Reading a nanobody interface with a DUF2541 family protein

The starting design is a 119-residue nanobody, modelled with its CDR2 and CDR3 loops against the strands and loops of a DUF2541 family protein from Alphaproteobacteria.

Target sequence: MVPKSLVPAFLGFALGVAATAPAAAQQVDFLGSRMVADLSETDVIQADGAERYTAVRLCVAQRAVHFRDLDVFFANGGHQDSIVRLEIPAGDCTRWIDLRGGARNIDRIVMRYDTLVNMGVQAEVSAYGRR

Starting nanobody: QVQLVESGGGLVQAGGSLRLSCAASGYNFSLYIMGWYRQAPGKERELVAGIEPPGSTKYYADSVKGRFTISRDNAKNTVYLQMNSLKPEDTAVYYCAARSILDLDLAYWGQGTQVTVSS

Computed backbone of the complex, before any changes:
Amino acid sequence: MVPKSLVPAFLGFALGVAATAPAAAQQVDFLGSRMVADLSETDVIQADGAERYTAVRLCVAQRAVHFRDLDVFFANGGHQDSIVRLEIPAGDCTRWIDLRGGARNIDRIVMRYDTLVNMGVQAEVSAYGRR
Amino acid sequence: QVQLVESGGGLVQAGGSLRLSCAASGYNFSLYIMGWYRQAPGKERELVAGIEPPGSTKYYADSVKGRFTISRDNAKNTVYLQMNSLKPEDTAVYYCAARSILDLDLAYWGQGTQVTVSS
Repeated sequence: MVPKSLVPAFLGFALGVAATAPAAAQQVDFLGSRMVADLSETDVIQADGAERYTAVRLCVAQRAVHFRDLDVFFANGGHQDSIVRLEIPAGDCTRWIDLRGGARNIDRIVMRYDTLVNMGVQAEVSAYGRR
Repeated sequence: QVQLVESGGGLVQAGGSLRLSCAASGYNFSLYIMGWYRQAPGKERELVAGIEPPGSTKYYADSVKGRFTISRDNAKNTVYLQMNSLKPEDTAVYYCAARSILDLDLAYWGQGTQVTVSS
């Protein structure tokens, strides 16, 4: 038997502050993008370093990209080398890649990859940060 | 929940233009990759154009490149597809779709709007 508790009356009597939860609307920021040229092996996405992030994700447009390696350089001079051998189809993204050490300011993301580009349309890689 | 409402479809003569709109409501529009898909009778649904937040990265199917332009207005939570130089083979139901950057398995679809291009 679940009684109709007086919980609403109990809480309502306290006249507590109606705290609105903080808006979590902006949990993901765009960090930058690069067009992947034919035969290109390395590209760099420069971030502005203004916010701290707990993880990054790369999304691929136009053509598939084969990632060999992803290196995230932090504003304090450190870096994190993520060993990824991932083929990401156009319209898809990597998993969230957690950054070590909690929330970090990002200086740049260095991507190493195999050339998969045909002669029509170049791939585009976009980076996002999760706060 | 994200809700997507398409508008702007109709009948148009070949060579003409239409502008499709997709109004999104719900949580944070800026967390979504927005896209237009189309499906002609008896064919599979295909991606026509896509746009990633905040709006600089765009994708077009080869069949529409140079004729269609996708754009987004983040203040209005709306994505547009400007369709120029329309051909009869562009005849289809056009669907707006949203895919979450936070969770790529989370996707939403509109009900679709009919575009018919007469020769």

Numbering runs sequentially along each chain, without an antibody scheme. The nanobody's CDR2 meets target F30, Q62, E124, S126 and Y128, while CDR3 reaches target V28, R57, G91 to C93, W96 and R130. All structures and effects come from comparing computed models, and none is measured. Each mutant is made from the current lead, the best design so far, and compared with it. Residues belong to the nanobody unless labelled as the target's.

1. What do N28->I and P53->F, in CDR1 and CDR2, do together with I101->W in CDR3? Result: The mutant ranks worse and has no reliable pose. N28 had no stable contact, but P53 lay against target Y128 and I101 against target V28, W96 and Y128. Larger rings may crowd this patch, though no single change can be blamed.

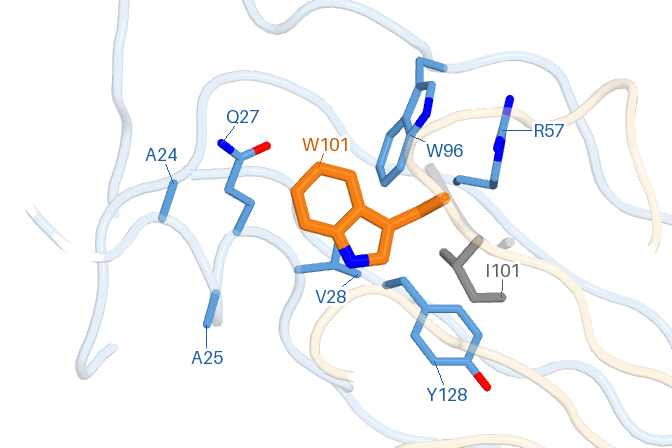
I101->W overlaid on the earlier pose near target V28, W96 and Y128, with the old side chain gray, the new one orange and target residues blue. Throughout, dashed lines are the polar contacts of just the one model drawn; only those that persist from model to model count as bonds in the text.

2. How does R99->L in CDR3 fare? Result: It is predicted to be damaging, and the placement becomes uncertain. R99 formed a salt bridge with target D92 and a hydrogen bond to the target G91 backbone. Leucine's side chain can make neither, which probably explains the loss.

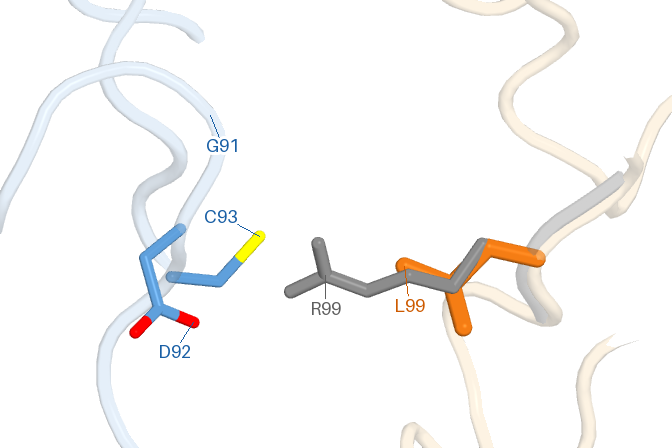
R99->L overlaid on the earlier pose, beside target G91, D92 and C93.

3. What follows from L31->V in CDR1 with E52->N in CDR2? Result: The calculation disfavors the pair and finds no dependable pose. L31 touched target V28, and E52 hydrogen-bonded to target S126 and Y128. Both replacements are shorter, and either could be responsible.

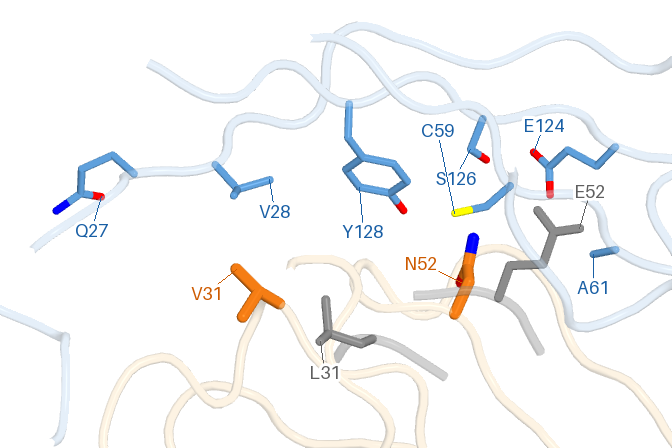
E52->N and L31->V, with target V28, S126 and Y128.

4. What about E52->L alone? Result: It ranks better and becomes the current lead. The pose shifts, and leucine rests against target C59 in place of glutamate's hydrogen bonds to target S126 and Y128. Nonpolar packing may suit this spot better than a charge, which is costly to strip of water.

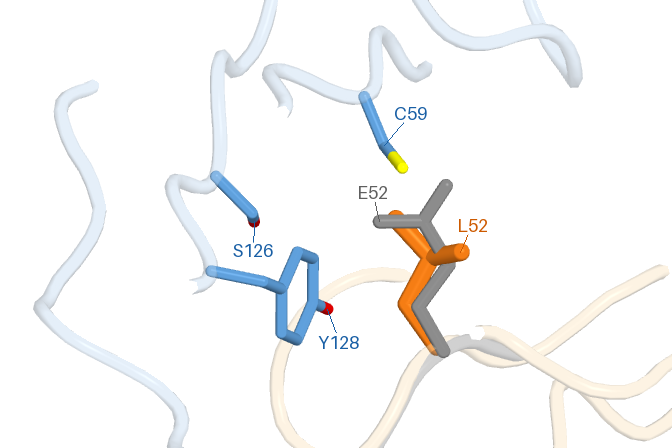
E52->L with the old binder overlaid on the new pose, near target C59, S126 and Y128.

5. How does P54->V in CDR2 compare? Result: It is predicted to be tolerated, ranking about level, and is not kept. Valine covers target F30 as proline did, so the proline ring seems dispensable. The pose moves and I101 loses contact with target W96.

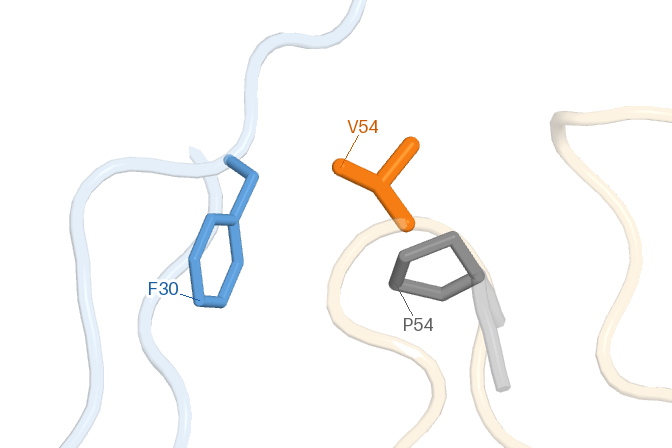
P54->V beside target F30.

6. What happens with T57->V in CDR2 and A97->Y at the base of CDR3? Result: The pair is predicted to be advantageous, and both changes enter the current lead. Valine keeps threonine's packing on target E124 without its hydrogen bond, and neither residue at 97 makes a lasting target contact. The pose shifts and I101 leaves target W96. These contacts do not explain the gain.

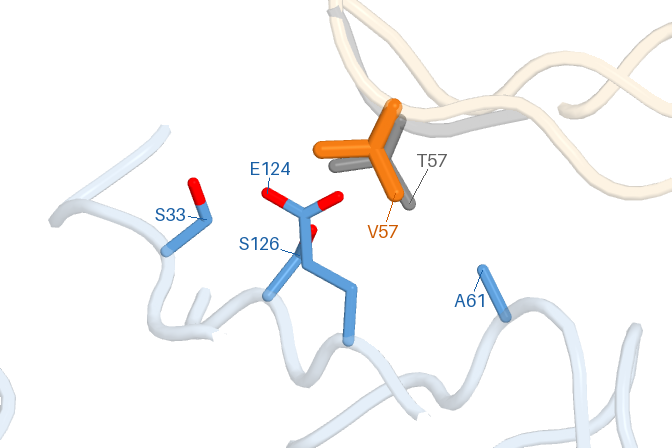
T57->V among target A61, E124 and S126.

7. What is the effect of I33->M in CDR1, V57->T and L104->Y in CDR3? Result: The mutant ranks far worse. M33 settles against target G91, which isoleucine only grazed, and T57 regains its hydrogen bond to target E124. Y104 keeps leucine's packing on target R57 and C93 and adds hydrogen bonds to target D92 and the C93 backbone. However, R99 loses its salt bridge to target D92, a loss that may outweigh the additions.

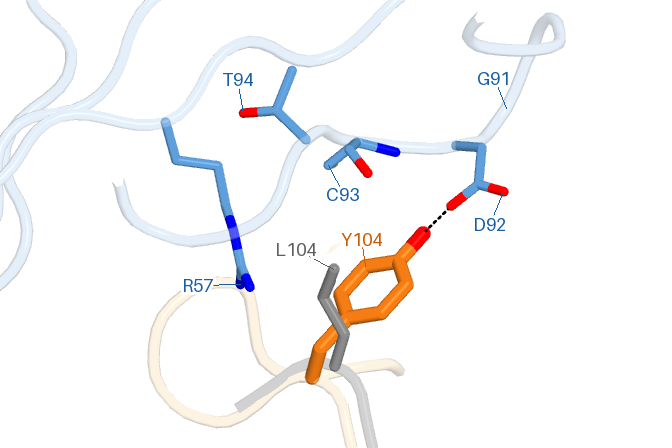
L104->Y with target R57, D92 and C93.

8. How do P54->L and K58->T, both in CDR2, fare together? Result: The calculation strongly disfavors them. L54 still covers target F30, and T58 presses on target A61 and G91, where lysine only brushed target A61 and Q62. In the shifted pose, V57 gains a backbone hydrogen bond to target Q62 but leaves target E124, L52 leaves target C59, and P53 loses its backbone bond to target Y128. This rearrangement of CDR2 is a plausible cause.

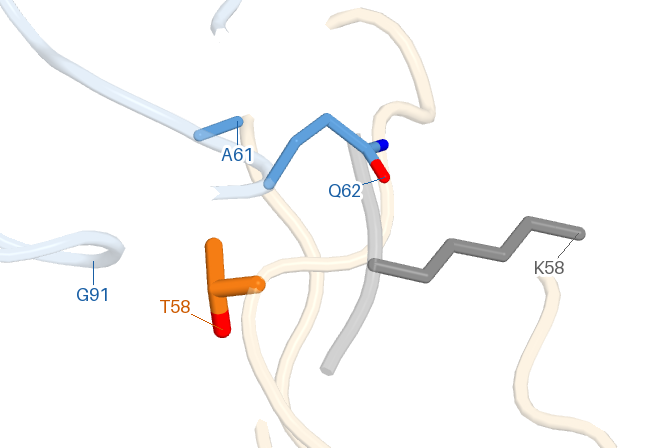
K58->T with the old binder overlaid on the new pose, near target A61, Q62 and G91.

9. What comes of I33->K with Y59->H in CDR2? Result: The pair ranks worse. The pose shifts, with K33 hydrogen-bonding to the target G91 backbone. Tyrosine lay on target A61, Q62 and G91, whereas histidine touches target Q62 and A90 and bonds to the Q62 backbone. The new polar contacts may not repay partly burying a lysine or shrinking the ring.

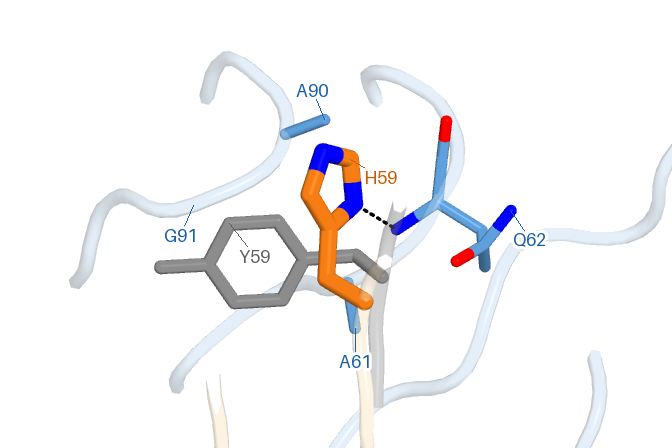
Y59->H with target A61, Q62, A90 and G91.

10. What do L52->W, P53->F and L104->Y do? Result: They are predicted to be highly damaging, and no convincing pose emerges. The original residues fitted against target C59, Y128, and R57 with C93, respectively. Aromatic bulk may overfill these sites, although the effects cannot be separated.

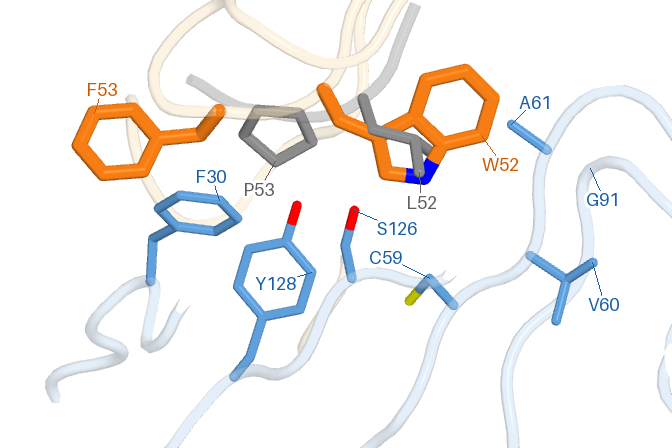
L52->W and P53->F near target C59, A61 and Y128.

11. How does the set I33->R, Y59->T and R99->K compare? Result: It ranks far worse, with no trustworthy placement. Threonine lacks the ring that covered target A61, Q62 and G91, and R33 puts a long, charged chain near target G91. Lysine keeps the charge at 99 but may not reproduce arginine's pairing with target D92. Any of these could contribute.

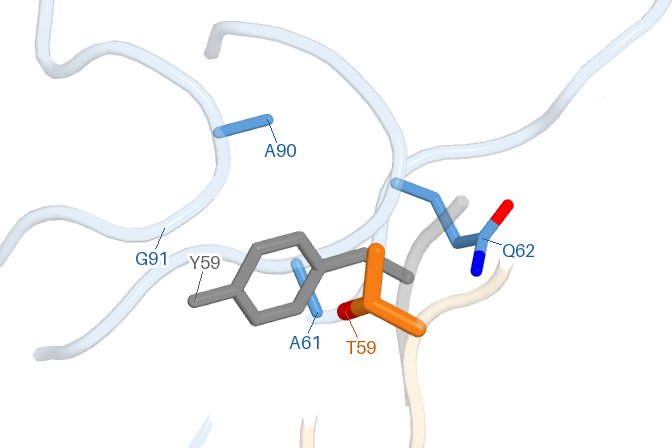
Y59->T with target A61, Q62, A90 and G91.

12. What happens with L52->F, K58->E and L104->R? Result: The mutant is heavily disfavored, and the model cannot place it with confidence. It enlarges the residue on target C59, reverses a charge near target A61 and Q62, and puts a positive charge where leucine met target R57. Crowding and repulsion are both possible causes.

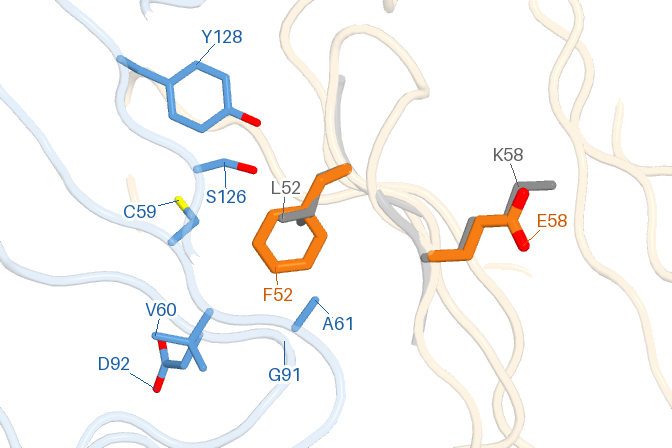
L52->F and K58->E overlaid on the earlier pose, near target C59, A61 and D92.

13. What is the effect of S56->G, V57->S and K58->T, all in CDR2? Result: The mutant ranks far better, and all three changes pass into the current lead. G56 skims target E124, where serine had no stable contact, and S57 replaces valine's packing there with a hydrogen bond. T58 forms backbone hydrogen bonds with target Q62. L52 extends onto target V60 and A61 and I101 gains target V28, while Y59 leaves target A61. Smaller residues may let the loop sit closer. K58->T also appeared in mutant 8, so its effect may depend on its neighbours.

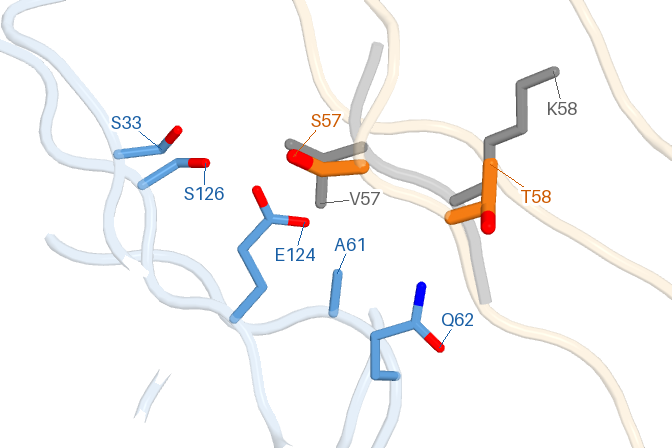
V57->S and K58->T with target A61, Q62 and E124.

14. How does P54->L fare alone? Result: It is predicted to be tolerated, with little difference in rank, and is not adopted. Leucine reaches beyond target F30 to target D29 and Y128. As the pose shifts, L52 loses target V60 and A61 and I101 loses target W96, so gains and losses may cancel.

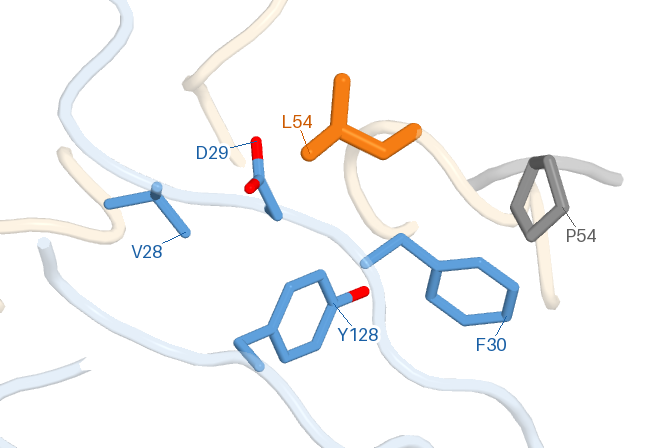
P54->L with target D29, F30 and Y128.

15. What does Y27->K in CDR1 do? Result: It ranks about the same, and the current lead stands. Tyrosine only glanced off target A19 and P22 in a helix, and lysine has no steady partner, while L31 picks up target V28. Position 27 appears peripheral.

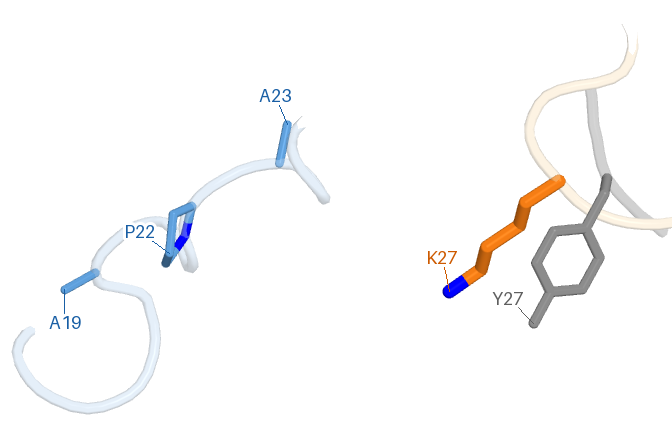
Y27->K near target A19, P22 and A23.

The best design overall is mutant 13, which differs from the start by E52->L, S56->G, T57->S, K58->T and A97->Y. It ranks far better than the start and has a confidently predicted interface.

Final nanobody: QVQLVESGGGLVQAGGSLRLSCAASGYNFSLYIMGWYRQAPGKERELVAGILPPGGSTYYADSVKGRFTISRDNAKNTVYLQMNSLKPEDTAVYYCYARSILDLDLAYWGQGTQVTVSS

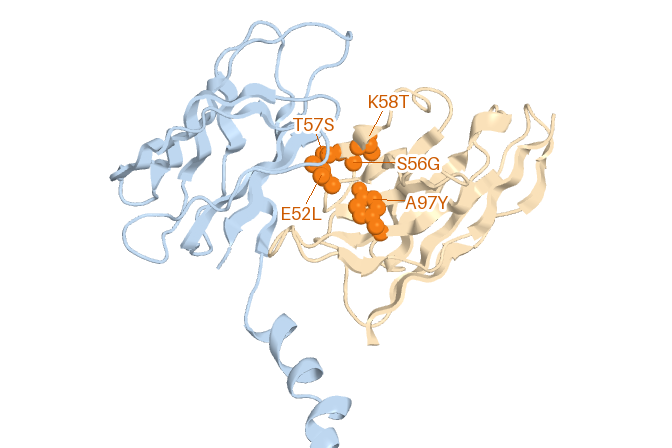
The final complex, with the target pale blue, the binder pale orange and side chains that differ from the start as orange spheres.

The predictions favor an interface carried by CDR2 and CDR3. In CDR2, they favor leucine at 52 on target C59, V60 and A61, and a compact G56, S57 and T58 segment that hydrogen-bonds to target E124 and Q62. P53 stays on target Y128 and Y59 on target A90 and G91, while proline, valine or leucine at 54 can cover target F30. In CDR3, they favor arginine at 99, paired with target D92 and the G91 backbone. Aliphatic side chains supply the packing: I101 on target V28, W96 and Y128, L102 (never varied) on target V28 and R130, and L104 on target R57 and C93.

The clearest change to avoid is replacing R99 with a nonpolar residue. The calculation also disfavors mutants with aromatic bulk at 52, 53, 101 or 104, longer side chains at 33, smaller ones at 59, or arginine at 104, though these were tested only in combination. Extra hydrogen bonds alone do not ensure a better rank, so each new contact should be weighed against those it displaces.